# Editing a minibinder against an acyl dehydratase

An exposed strand edge next to a patch of helices poses two chemical problems at once: backbone groups need hydrogen-bond partners, and a mixed nonpolar and polar surface needs side chains that fit. This site belongs to an acyl dehydratase from a Chloroflexota bacterium, possibly one domain of the full protein.

Target: MNIDINNIQIGQSFSQVVVENLSRTQIVQYAGVSGDFNPLHTDELFATEIAGYPSTFAHGMLGMALTGKAISSLFGSVNIKKYGVRFQNIIFPGDTLTTTLVIDSVETIENKKFVKINIHTLNQNEKIVIKGNAIIVNF

Starting 81-residue minibinder: NLTAFELLLVFLANIVNEISSMSEDQSEEEIRERVEEYVEELEKEFPDIKLVKIKPEKKDGHKTVKFTFKYGDNELEISVS

Folding the sequences together gives this model.
Amino acid sequence: MNIDINNIQIGQSFSQVVVENLSRTQIVQYAGVSGDFNPLHTDELFATEIAGYPSTFAHGMLGMALTGKAISSLFGSVNIKKYGVRFQNIIFPGDTLTTTLVIDSVETIENKKFVKINIHTLNQNEKIVIKGNAIIVNF
Amino acid sequence: NLTAFELLLVFLANIVNEISSMSEDQSEEEIRERVEEYVEELEKEFPDIKLVKIKPEKKDGHKTVKFTFKYGDNELEISVS
């Protein structure tokens, strides 16, 4: 990652594929580490036959973590001051997700740069699954 | 590999899940009581971080929860809608 804080411009964008062909195994692994075993994420028959969804699907927080990886890989996790997301659409197994970060503002306060970014994560059909924002400082 | 930030989000997921199952008119104190064990686990894994604020918000038809973490002289705000 080679971003130069002195050359960041408003409107500049950065895109990263954060997951390709999200597997049910990855979702189950996330269930295990997070402790969120809701059957909507883990039990295919429950998700389809009881709840009426096309399949099981990812935790919203897995999507937030994947989106957050794009931010931390570019700016460094220690420099994140704020990170917020809104879950827009369900993330299904098989999805390929691409996160785009757009520079919204750059302010210098007491020799520190505060960079506000807008974030969106799209699936392979260009449907927004996550919309977010962050503030990065001291990179 | 997961960074500390990404791992923090994993531990926060339990807290988010518990809050999403609560009725909409819960105070911060009621939320804190409900998620106490999860907050303790998070702070045990991240001993230099304290979860100092959980603020539920309901604005423009959207339910948002904001979390404020303190570490040293710094703060980190995480929000989920």

The binder laid its first helix across the target's helical patch and paired its third strand with the target's Lys81 to Phe87. All structures, and every gain, loss or tie in binding, were computed rather than measured.

## I78W and V80S

The complex bearing I78W and V80S was predicted to be far looser than with the starting design. On the binder's third strand, Ile78 had rested against target Tyr83, and Val80 against Met61, Met64 and Phe87. The variant could not be docked reliably. Crowding by tryptophan or a hydroxyl in a nonpolar pocket could each have been responsible.

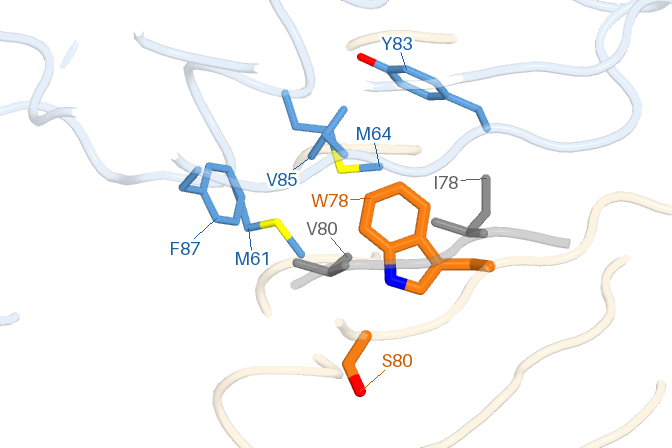
I78W and V80S near target Met61, Met64, Tyr83 and Phe87, with old side chains gray, new ones orange and target residues blue. In every panel, a dashed line is a polar contact in that particular model; the text counts only contacts that most of the models share.

## S79I

For S79I, the computed binding call was essentially unchanged. The strand residue kept its backbone hydrogen bonds to target Tyr83 and Val85, while the isoleucine added contact with Lys82 and Gly84. That extra surface brought no evident benefit, and the edit was dropped.

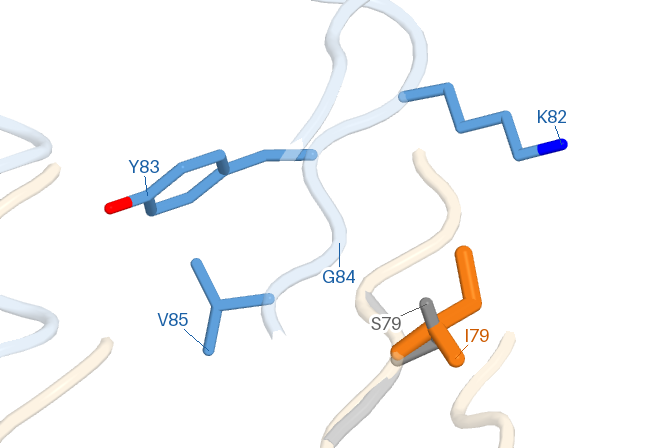
S79I beside target Lys82, Tyr83, Gly84 and Val85.

## V10I

Built from the starting design, the V10I variant was modelled as neither stronger nor weaker. Both side chains lay against target Val33 and Ser34 from the binder's first helix. The added carbon found no new partner, and valine stayed.

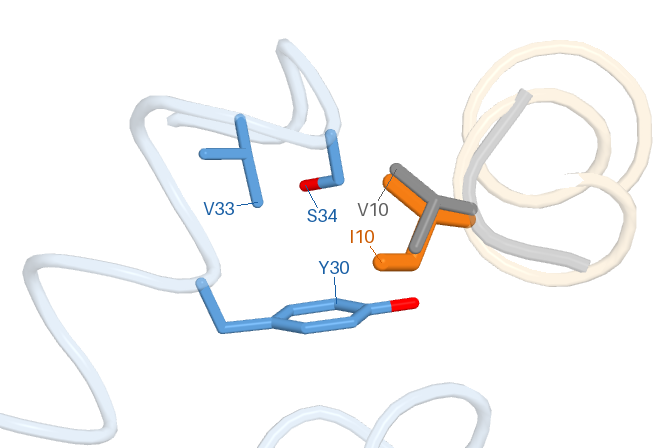
V10I near target Tyr30, Val33 and Ser34.

## F5N and E77K

With F5N and E77K, the predicted complex was much looser, and no dependable binding mode emerged. The binder's Phe5 had nestled among target Gly68, Ser77, Ile80 and Tyr83, while its Glu77 paired with the target strand and lay against Lys82. Losing the ring and placing lysine beside lysine were both plausible costs, though they were not tested separately.

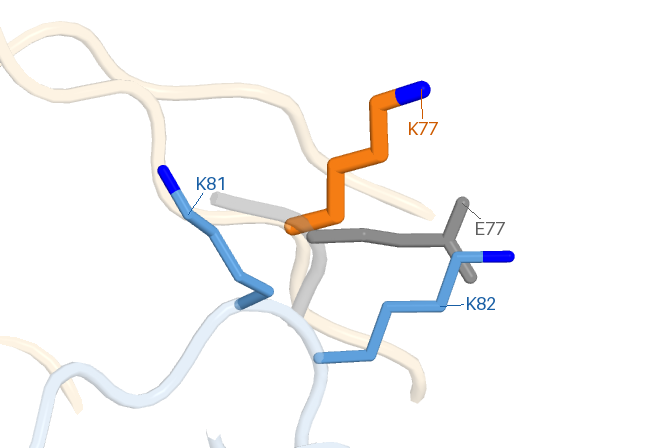
E77K beside target Lys81 and Lys82.

## V16A

The predicted call for V16A was weakened binding. Val16, on the binder's helix, had reached target Met61, whereas alanine held no lasting contact with the target. The shorter side chain probably left part of the methionine uncovered.

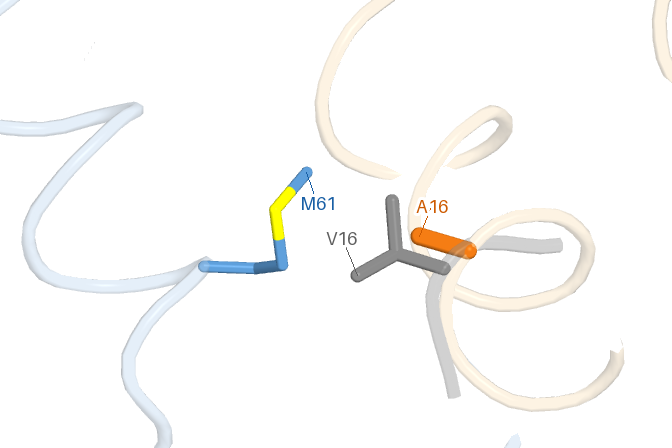
V16A near target Met61.

## S79A

The S79A variant was expected to bind about as well as the starting design, which was retained. Its backbone hydrogen bonds to target Tyr83 and Val85 survived removal of the hydroxyl. Together with S79I, this suggested that position 79 worked through its main chain.

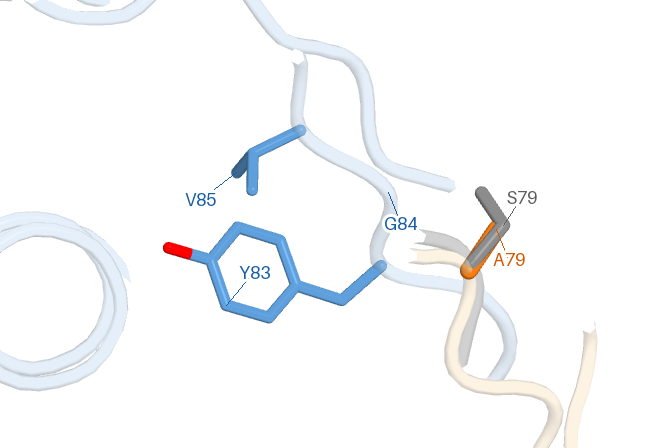
S79A opposite target Tyr83, Gly84 and Val85.

## E6Q

The complex bearing E6Q was computed to be about as tight as before. The binder's Glu6 had touched target Lys69 and hydrogen-bonded to Ser72, while glutamine only grazed these residues, Ala65 and Gly68. The glutamate's interactions apparently contributed little, and the edit was not kept.

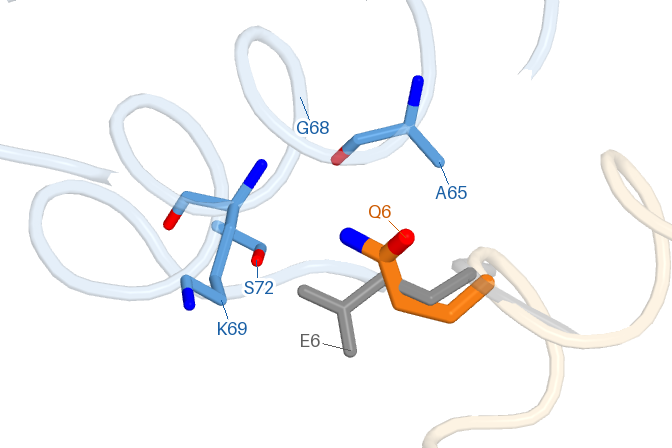
E6Q near target Ala65, Gly68, Lys69 and Ser72.

## F11R and I78L

For F11R with I78L, the predicted call was improved binding, making this the best design so far. In the binder's helix, Phe11 had lacked a consistent target partner, and arginine just brushed Val33. On the strand, Leu78 met target Tyr83 as isoleucine had.

Elsewhere, the binder's Thr3 gained contact with target Ser77 and its Phe5 with Ser72, and its Leu9 backbone hydrogen-bonded to Tyr30. Its Glu6 left Lys69 and its Val80 left Met61. The binder may have settled differently, but neither edit could be credited alone.

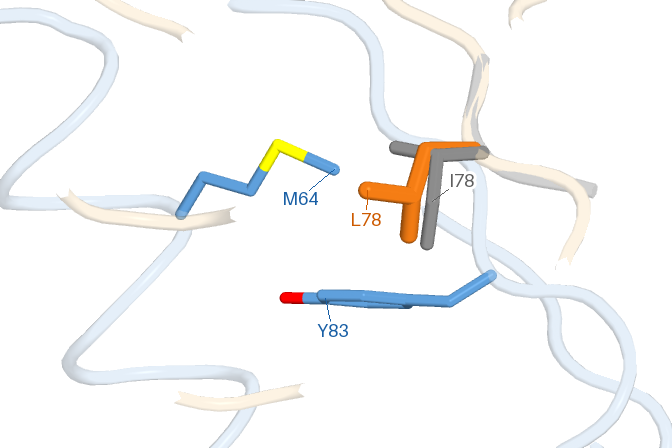
I78L near target Met64 and Tyr83.

## L76N and V80S

Built from the F11R/I78L design, the variant with L76N and V80S was predicted to be the far weaker binder. The binder's Leu76 had covered target Ile80 and Lys81, and its Val80 had met Met64 and Phe87. With both made polar, the model found no trustworthy placement. Lost hydrophobic burial was a likely cause, though V80S had again come with a second edit.

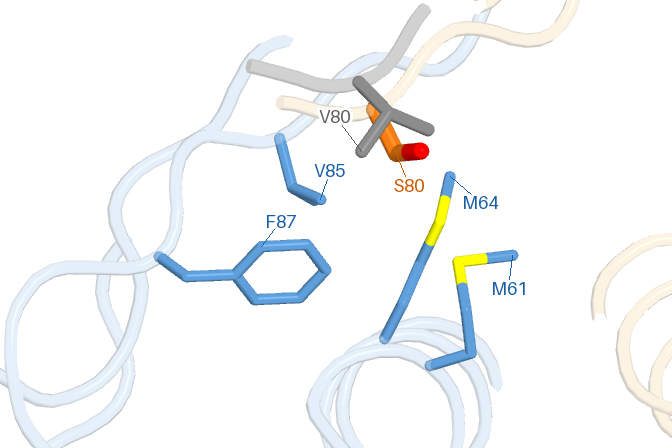
V80S near target Met61, Met64, Val85 and Phe87.

## V10Y and L12V

The modelled complex with V10Y and L12V was much looser than with the best design so far. The binder's Tyr10 kept target Val33, lost Ser34 and reached Tyr30, Leu62 and Ala65. Position 12 only skimmed Met61 either way. The binder's Arg11 also engaged Val33, and its Val80 regained Met61. These additional contacts did not explain the loss; the bulky ring may have fitted poorly, or the branched valine may have unsettled the helix.

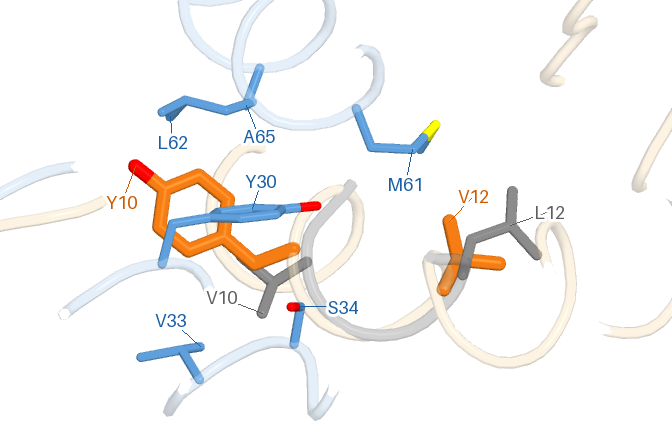
V10Y and L12V near target Tyr30, Val33, Ser34, Met61, Leu62 and Ala65.

## A13P

The computed call for A13P was improved binding, and it joined F11R and I78L in the best design so far. The binder's Ala13 had touched only target Met61, whereas proline also met Tyr30 and Ser34. Its Arg11 gained a hydrogen bond to the Val33 backbone, while its Val10 lost Ser34. Proline usually disrupts helices, but here its compact ring seemed to fill a recess well enough to offset that cost.

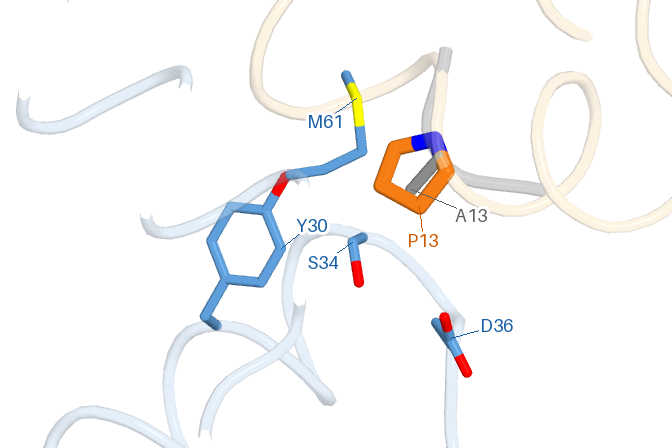
A13P among target Tyr30, Ser34, Asp36 and Met61.

## P13S and S81Q

Made from the proline-bearing design, the variant with P13S and S81Q was predicted to be the weaker binder. The binder's Ser13 kept target Tyr30 and Met61 but traded Ser34 for Asp36. Its Gln81 retained backbone pairing with Val85 and Phe87 and touched Arg86, which the binder's His62 no longer did. The backbone hydrogen bond to target Tyr30 moved from Leu9 to Val10, and Glu6 bonded to target Ser72. Losing the proline ring may have mattered, but S81Q could have contributed.

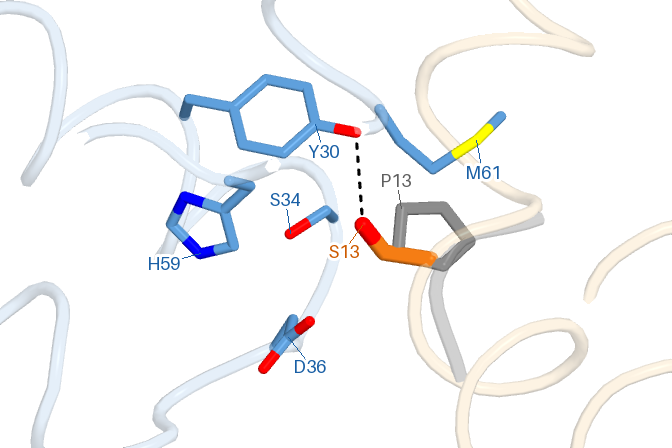
P13S among target Tyr30, Ser34, Asp36, His59 and Met61.

## L76I

The complex bearing L76I was expected to be looser than with the best design so far. Isoleucine met target Ile80 and Lys81 just as leucine had, so local contacts did not account for the loss. Farther away, the binder's Leu12 gained Met61 and its Asn14 lost a hydrogen bond to the Gly35 backbone. The different branching may have shifted the fit.

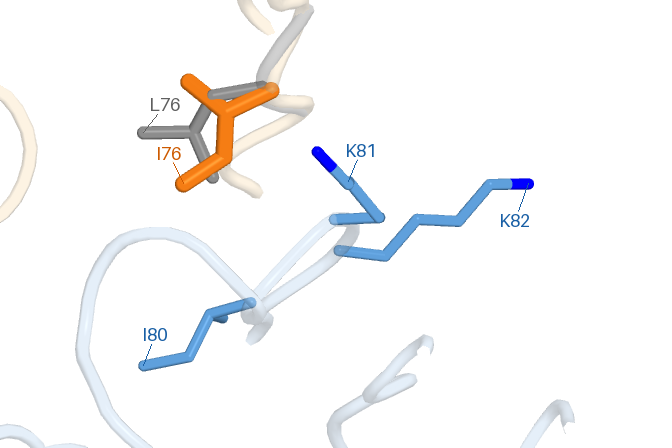
L76I beside target Ile80, Lys81 and Lys82.

## N17D and S79I

For N17D with S79I, the predicted call was greatly weakened binding. Asn17, on the binder's helix, had hydrogen-bonded to target Asp36; aspartate put a like charge there instead. Ile79 again kept the strand pairing and touched target Lys82 and Gly84. Since S79I had been neutral in the starting design, charge repulsion was the likelier cause.

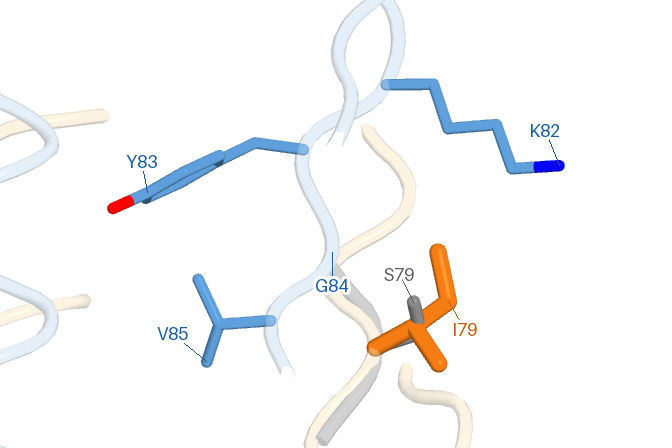
S79I along target Lys82, Tyr83, Gly84 and Val85.

## N17D

With N17D alone added to the best design so far, the variant was modelled as the far weaker binder. This edit was therefore sufficient for a large loss, despite a new contact between the binder's Leu78 and target Met64. Asparagine can donate a hydrogen bond to target Asp36, whereas a similarly sized carboxylate cannot and probably repelled it.

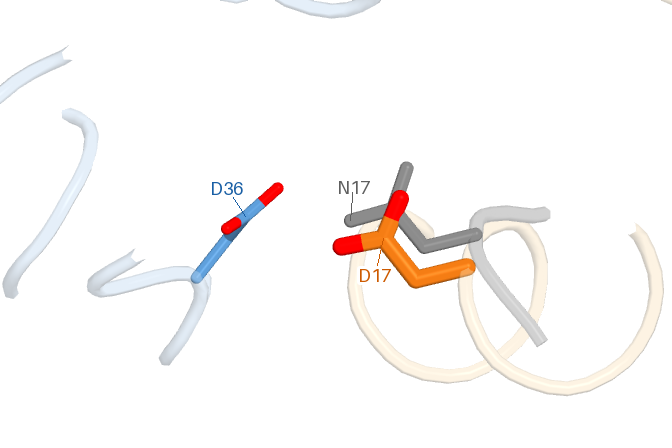
N17D facing target Asp36.

## N74V and S81Q

The complex with N74V and S81Q was predicted to be far looser, with no credible docked arrangement. The binder's Asn74 had hydrogen-bonded to target Lys81, and its Ser81 had paired with Val85 and Phe87. Gln81 had preserved that pairing in an earlier variant, which cast suspicion on losing the asparagine's polar group, although neither edit was isolated.

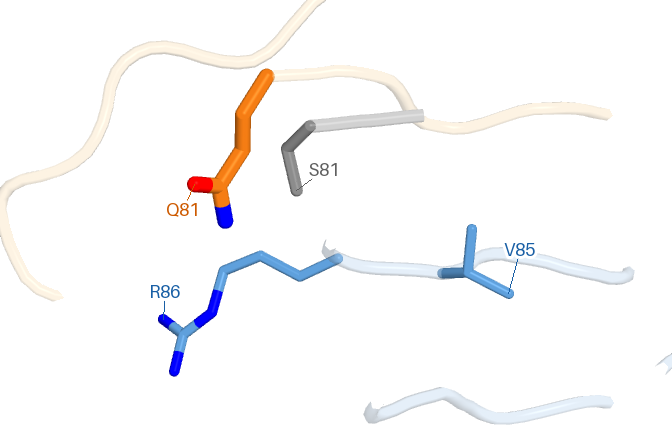
S81Q near target Val85 and Arg86, with the variant laid onto the earlier design's pose.

## What this target wants from a binder

The best design overall carried F11R, A13P and I78L. It was predicted to bind better than the start, with a confidently modelled interface.

Final binder: NLTAFELLLVRLPNIVNEISSMSEDQSEEEIRERVEEYVEELEKEFPDIKLVKIKPEKKDGHKTVKFTFKYGDNELELSVS

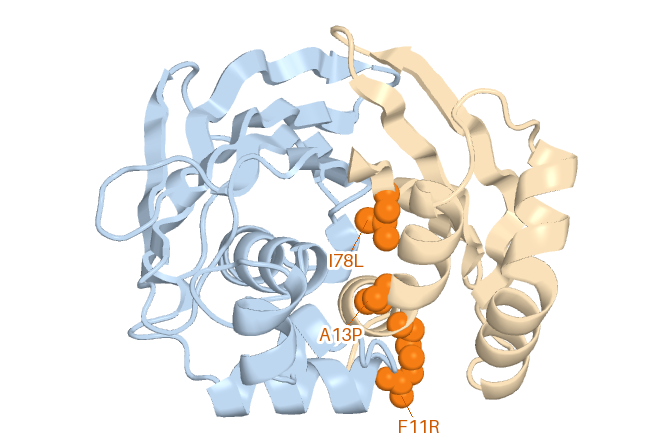
The whole final complex, with the target pale blue, the binder pale orange and side chains that differ from the start as orange spheres.

The predictions favored a binder strand whose residues 77, 79 and 81 paired through the backbone with target Lys81, Tyr83, Val85 and Phe87. Position 79 tolerated serine, alanine or isoleucine. Nonpolar side chains flanked this pairing: Leu76, preferred over isoleucine, against target Ile80, Leu78 against Tyr83, and Val80 against Met64 and Phe87.

On the binder's helix, the favored design placed Phe5 and Leu9 against target Tyr83, valine at 10 against Val33, a compact proline at 13 between Tyr30, Ser34 and Met61, and Val16 within reach of Met61. Its polar anchors were Arg11 and Asn14 to the target backbone, Asn17 to Asp36, and Asn74 on the strand to Lys81.

Above all, the predictions argued against a negative charge facing target Asp36, and also against shortening binder position 16. Less certainly, because the edits came in pairs, they disfavored polar residues at binder positions 5, 76 and 80, large aromatics at 10 and 78, lysine at 77 and valine at 74. Extra contacts alone did not reliably improve predicted binding.